User: The target is a bacterial histidine phosphatase family protein: MKRLILMRHAKSSWRDVSLSDFQRPLNKRGMRDAPEMGRRLHRRRLIPDRILSSSAERAWSTALLVAVETGFPVERIETRERLYLASGKTLLEAVQGTDEGCDTLLLVAHNPGITELSNRLGDARTDNLPTAAQHAIDLPVEHWREVATEMGKTLFLDWPKNDPGL

The starting nanobody is: QVQLQESGGGLVQAGGSLRLSCAGSGRTSSRFLTAWFRQAPGKEREFVSSIFIENGVPVYRDSVKGRFTIARDNAANAVYLQMNSLKPEDTAVYYCAATRGGSSRFYWGQGTQVTVSS

Backbone model:
């Protein structure tokens, strides 16, 4: 059994026009929401063994803030440039390539690919994962390379404005 | 290459204060995150605090919130950690670390000893 937590990065800023899209930082809301979603993971006792993130500023910052709140060592966050604006297929390939010593993976990336993968793997569907949303999925596989569409069971689907009673 | 130099460590009585400084030479990017970590004898290195350079927002480990303050001095190219209400449990080697935003690689200083006597 493997566990996957899919997370869309938190809200980013459009204010500084001199920055590329890759460089856009979290805005004030994103800086508030990312730690809150990390605290919810901690309260659920869902501490990842690995954190994999797009290397875009907004995704990496989201991963860092979640790591702080869950106690995950921030220096062990892994980033990949190929996950920047990646398709659901590319994200699935990254999941399938995860080290076998990992039981619980947190993946932080971008729409629309993260929503696409979320809908394909779990049994919960949404038109759009909002910023900082988390979809936790149990995958009935022994190896990450065996992960395929439509096999997962949703543990929860959560986002900042949702009230899960934690 | 990012080169970091910590200073300001020492021996202090419980309840006292220290100010750590991290001077960064060779930094080349405005997208720098600067963080403080600490390692007590026989324990793993742990995150203490960080500051995002772009927006100046501090982040703190729960056990130091309200006691420690991180701040950046852009003119001095330095980051400070003001440590108040120190406890014996804060005794550790404190490391400054830095990374570019979106990078998984941290550059580490050599560390400065903080000892809090009861």
């Amino acid at each position: 059994m493997k566990r996957l937590i899919l997370m869309r990065h938190a809200k980013s800023s459009w204010r500084d026009v001199s920055l590329s899209d890759f460089q856009r930082p979290l805005n004030k809301r994103g800086m508030r929401d990312a730690p809150e979603m990390g605290r919810r993971l901690h309260r659920r006792r869902l501490i990842p063994d690995r954190i994999l993130s797009s290397s875009a500023e907004r995704a990496w910052s989201t991963a860092l803030l979640v790591a702080v709140e869950t106690g995950f060592p921030v220096e062990r966050i892994e980033t990949r440039e190929r996950l920047y604006l990646a398709s659901g297929k590319t994200l699935l390939e990254a999941v399938q390539g995860t080290d076998e010593g990992c039981d619980t993976l947190l993946l932080v990336a971008h729409n629309p690919g993260i929503t696409e993968l979320s809908n394909r793997l779990g049994d919960a569907r949404t038109d759009n994962l909002p910023t900082a949303a988390q979809h936790a999925i149990d995958l009935p596989v022994e190896h990450w390379r065996e992960v395929a569409t439509e096999m997962g069971k949703t543990l929860f689907l959560d986002w900042p404005k949702n009230d899960p009673g934690l | 290459q990012v080169q970091l130099q910590e200073s300001g460590g020492g021996l202090v009585q419980a309840g006292g204060s220290l100010r750590l400084s991290c001077a960064g030479s060779g930094r080349t990017s405005s997208r720098f995150l600067t963080a403080w970590f600490r390692q007590a004898p026989g324990k793993e290195r742990e995150f203490v605090s960080s500051i995002f350079i772009e927006n100046g927002v501090p982040v703190y480990r729960d056990s130091v919130k309200g006691r420690f303050t991180i701040a950046r001095d852009n003119a001095a190219n330095a980051v400070y950690l003001q440590m108040n209400s120190l406890k014996p449990e804060d005794t550790a080697v404190y490391y400054c670390a830095a990374t570019r935003g979106g990078s998984s690689r941290f550059y580490w200083g050599q560390g400065t000893q903080v000892t809090v006597s009861s």

How does it sit?

Expert: Structures and binding effects here are model predictions, so experiments might show something different. With each chain numbered sequentially, the nanobody lies across a mostly helical surface. Its L33 and T99 rest on target W60, F52 on target M31, S61 and L64, and V59 on target L65 and V68. Framework residues and CDR3's F106 cover target V74 and E75.

User: What does N55W in CDR2 do?

Expert: It is predicted to bind more weakly than the start. Asparagine only grazes target L26 and M31, while tryptophan lies against both and P25. However, binder R31 leaves target Q23 for L19, so the bulk may disturb neighbouring contacts.

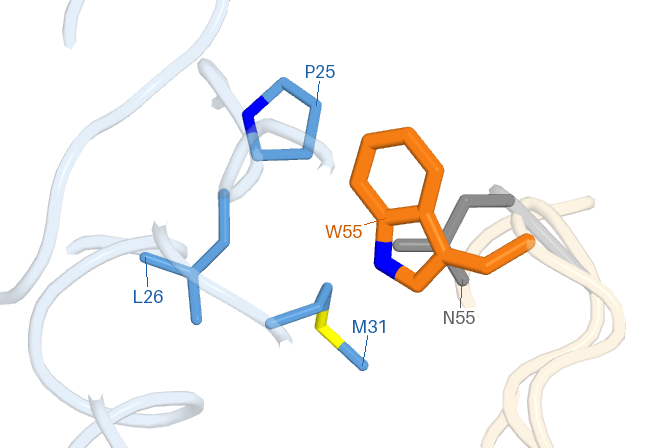
N55W beside target P25, L26 and M31, with the old side chain gray, the new orange and the target blue. Each close-up shows one of several predicted models, with close polar atoms joined by dashes; the discussion ignores those that don't recur across predictions.

User: And F106M in CDR3?

Expert: This scores far below the start. Phenylalanine covers target V74 and E75, but with methionine the nanobody has no reliable placement. A flexible chain may be a poor substitute for a flat ring.

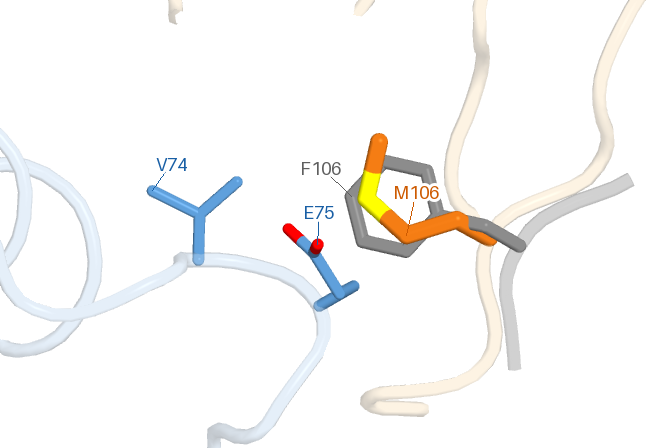
F106M with target V74 and E75.

User: What about F106W?

Expert: It is predicted to bind far more tightly and becomes the running best. Tryptophan keeps the contacts with target V74 and E75, and binder S104 gains a hydrogen bond to target T79. The broader ring probably covers this patch more fully.

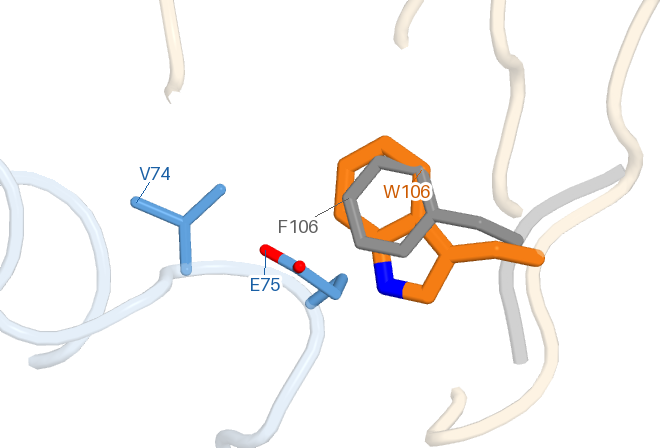
F106W with target V74 and E75.

User: How does T99V/G101L fare on that background?

Expert: It scores above the running best and replaces it. Position 99 stays on target W60, while L101 reaches target E57 and W60, which glycine only brushes. Binder S103 gains a backbone hydrogen bond to W60, though S104 loses its bond and E54 leaves target P25. Extra nonpolar contact plausibly helps, but neither mutation is isolated.

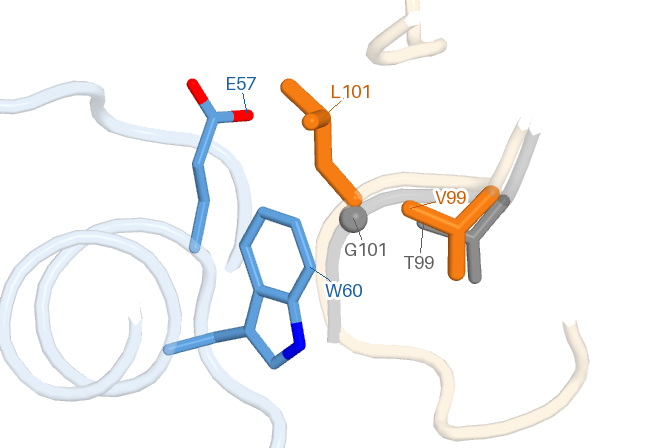
T99V/G101L with target E57 and W60.

User: What happens with T28I in CDR1?

Expert: Predicted binding is much weaker. Neither side chain steadily touches the target, so direct contacts do not explain it. Elsewhere, binder V99 and S103 lose their hold on target W60, and R31 its hydrogen bond to target Q23, although W106 gains one to target E75.

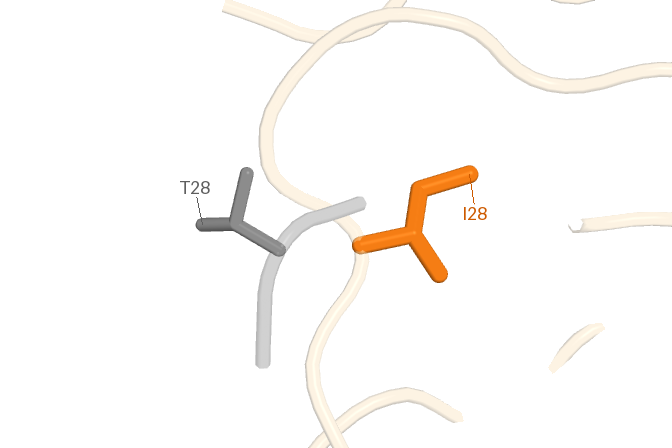
T28I, with the old binder laid onto the new pose and no target residue close enough to draw.

User: And R31Y/L101E?

Expert: The pair scores far below the running best. Binder R31 has a hydrogen bond to target Q23 and a salt bridge to target E57, and tyrosine keeps neither. E101 gives up leucine's contacts with E57 and W60, and the pose shifts. A carboxylate near E57 may be unfavorable, though either mutation could be responsible.

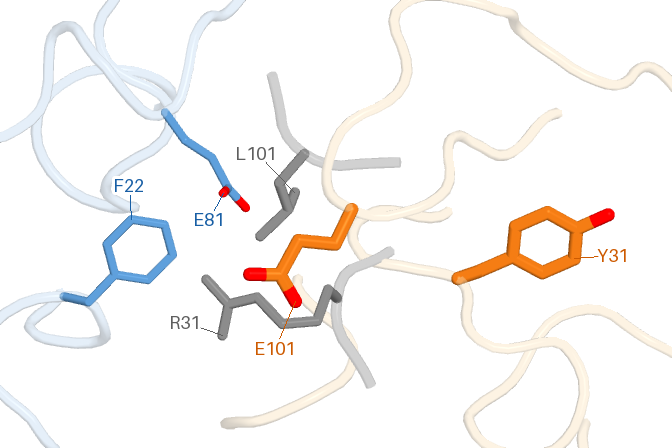
R31Y/L101E with target F22 and E81, the old binder laid onto the new pose.

User: What about R31L/T34V/E54S/V57A?

Expert: This variant is predicted to bind more tightly and becomes the running best. S54 hydrogen-bonds to target E57, replacing a glutamate uncomfortably near target D16, and A57 settles against target M31. L31 gives up arginine's contacts, and position 34 remains out of contact. Binder F32 now meets target E57, W60 and S61, while L33 and L101 leave W60 and G102 loses its bond to target T79. Charge relief and the F32 contacts may outweigh the losses, but no single mutation can be credited.

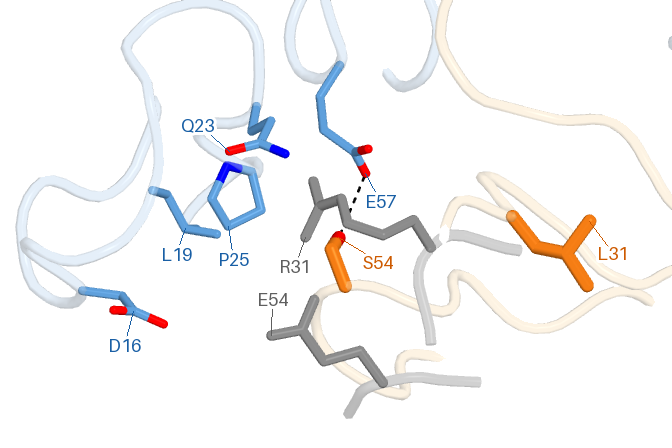
R31L and E54S with target D16, L19, Q23, P25 and E57.

User: How does L33I/V59M/L101Y/W106R do?

Expert: It scores far below the running best, with no dependable pose. All the replaced residues touch the target, including L33 at L64 and V59 at L65 and V68. Losing the ring at 106 echoes F106M, though the cause cannot be singled out.

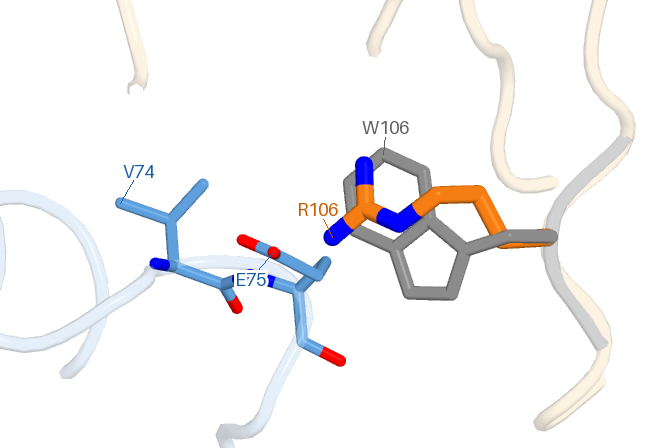
W106R with target V74 and E75, the variant laid onto the earlier pose.

User: What does A57G do?

Expert: Predicted binding is about the same, and alanine stays. Glycine loosens the contact with target M31, suggesting that this methyl group contributes little.

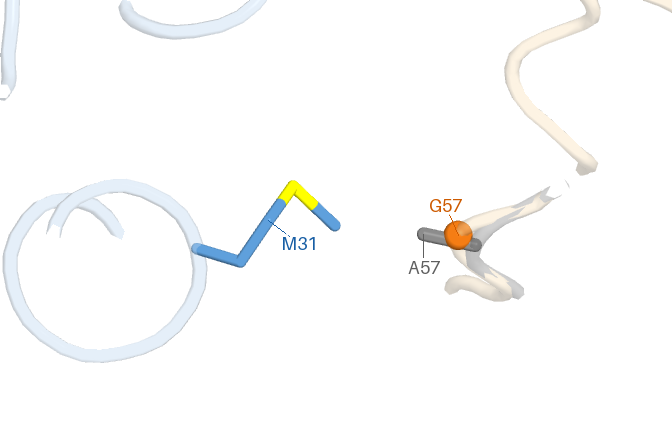
A57G with target M31.

User: And T28I/V99T?

Expert: It scores level with the running best and is not kept. Threonine touches target W60 as valine does, and I28 stays clear of the target, though binder F32 loses target S61. The earlier T28I penalty therefore seems to depend on the surrounding sequence.

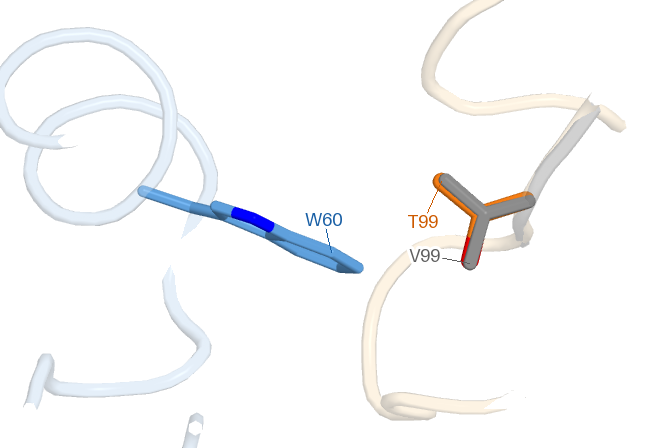
V99T with target W60.

User: What about L33V/F52D?

Expert: This is predicted to bind more weakly. The shorter V33 no longer reaches target L64. D52 abandons phenylalanine's contacts with target M31, S61, L64 and L65 and puts negative charge near target E57. Either change could hurt.

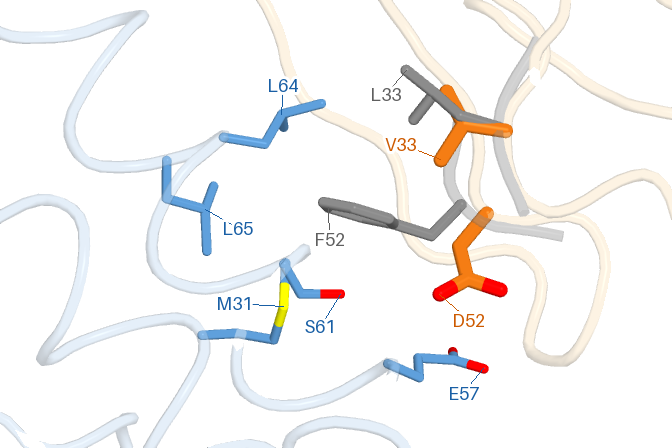
L33V/F52D with target M31, E57, S61, L64 and L65.

User: Does S103T matter?

Expert: The prediction hardly changes, so serine remains. Both residues only skim target W60 and T79, probably leaving little for an added methyl to do.

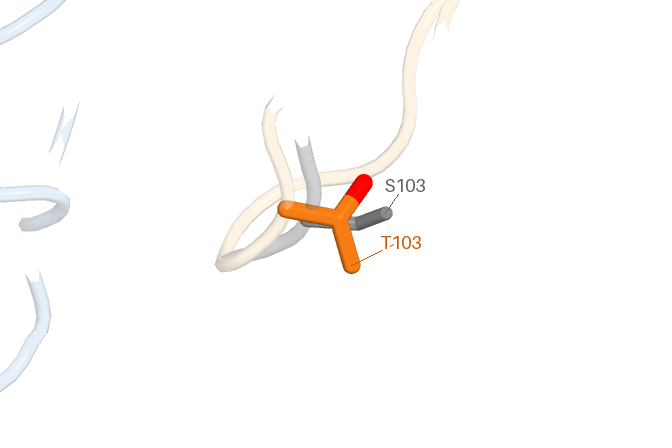
S103T, with no target residue close enough to draw.

User: How about F52V/R100I?

Expert: It scores far below the running best, and its placement is uncertain. Binder R100 only brushes target W60, whereas F52 spans the patch around target M31 and L64. Shrinking that ring is the likelier cause, though the pair cannot prove it.

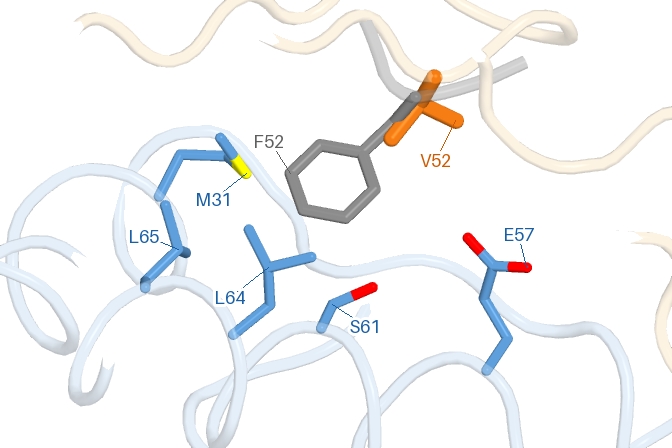
F52V with target M31, E57, S61, L64 and L65, the variant laid onto the earlier pose.

User: And S50K/N55K/A57T/V59F?

Expert: Much weaker binding is predicted, with no trustworthy pose. In the running best, S50 lies near target L64, N55 hydrogen-bonds to the backbone of target L26, and V59 fits against target L65 and V68. Larger residues may crowd this surface, and lysine would bring charge to a nonpolar area.

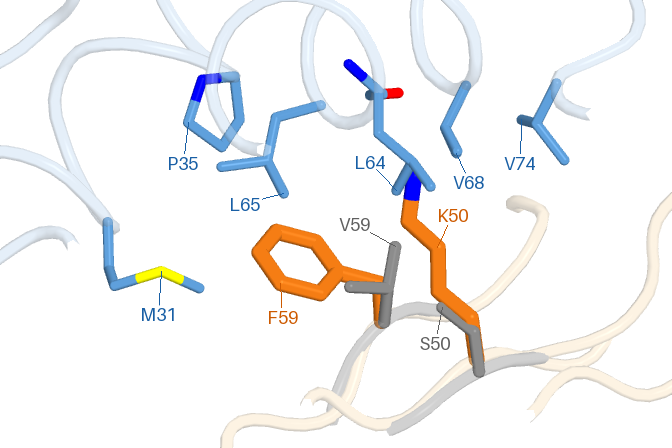
S50K and V59F with target M31, P35, L64, L65, V68 and V74, the variant laid onto the earlier pose.

User: What does S54F/N55R/L101I/S103D give?

Expert: It scores far below the running best. The hydrogen bonds from position 54 to target E57 and from 55 to target L26 disappear. I101 loses leucine's contacts with target F22, Q23 and E57, and D103 makes no steady contact. Binder R45 also loses its salt bridge to target E75, so the damage looks widespread.

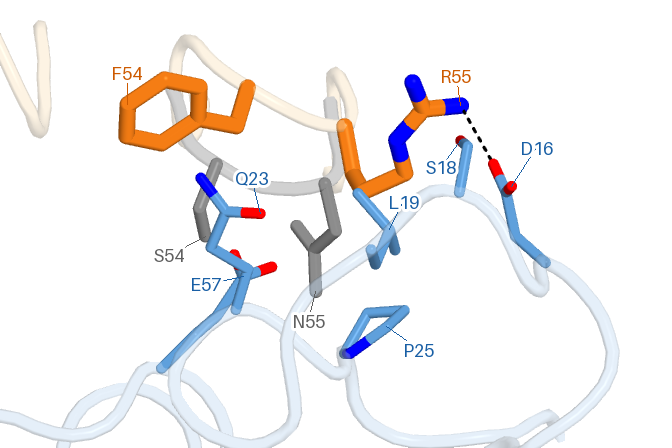
S54F and N55R with target D16, S18, L19, Q23, P25 and E57, the old binder laid onto the new pose.

User: What about F52R alone?

Expert: It is predicted to bind far more weakly. Arginine forms a salt bridge with target E57 but leaves target M31, S61, L64 and L65, while binder N55 and A57 lose contacts too. The charge pair apparently cannot replace the ring's nonpolar fit.

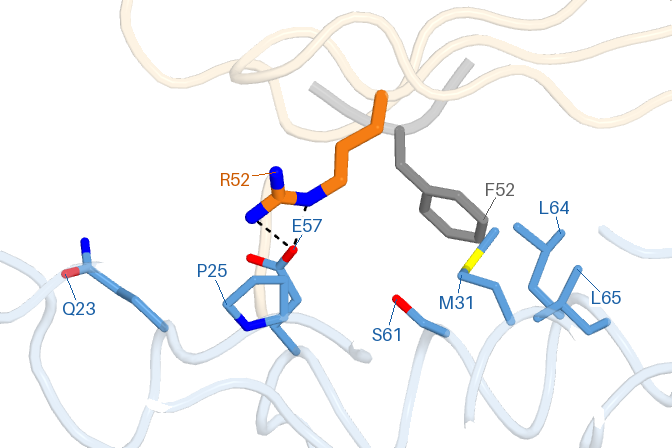
F52R with target Q23, P25, M31, E57, S61, L64 and L65.

User: And A57F/L101V?

Expert: This scores below the running best. F57 reaches target K28 as well as M31, but V101 keeps only target F22, losing Q23 and E57. Leucine's lost reach may matter, though the added bulk at 57 could also cost something.

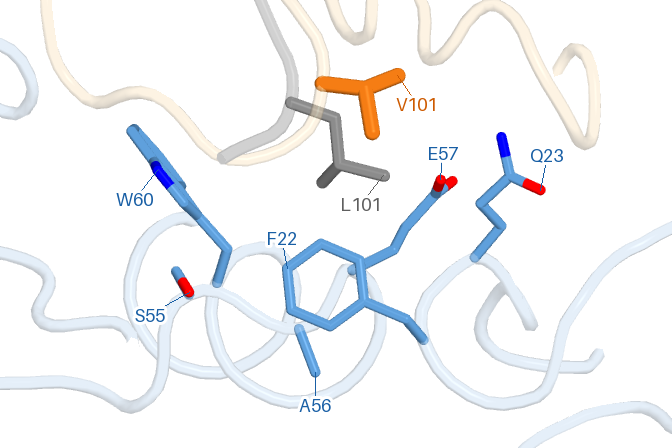
L101V with target F22, Q23, S55, A56, E57 and W60.

User: Which design is best overall, and what does this target want?

Expert: The best carries R31L/T34V/E54S/V57A/T99V/G101L/F106W and is predicted to bind far more tightly than the start: QVQLQESGGGLVQAGGSLRLSCAGSGRTSSLFLVAWFRQAPGKEREFVSSIFISNGAPVYRDSVKGRFTIARDNAANAVYLQMNSLKPEDTAVYYCAAVRLGSSRWYWGQGTQVTVSS

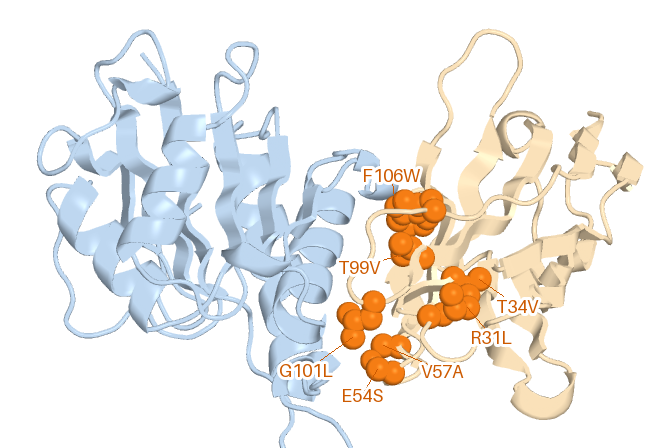
The final complex, with the target pale blue, the binder pale orange and side chains that differ from the start as orange spheres.

The predictions most clearly favor aromatic rings at binder positions 52 and 106: phenylalanine against target M31, S61, L64 and L65, and tryptophan over target V74 and E75. Around them, binder F32 and V99 cover target W60, L33 and V59 meet the L64 to V68 stretch, and framework F37, F47, R45 and W108 hold the area around target V74 and E75.

With less certainty, since the mutations mostly come in groups, they favor leucine at binder 101, a small residue at 57, and neutral hydrogen-bonding residues at 54 and 55, facing target E57 and the L26 backbone. They weigh against giving up either key ring, placing acidic side chains near target D16 or E57, and adding bulk at binder 55, even when a new contact or salt bridge comes in exchange.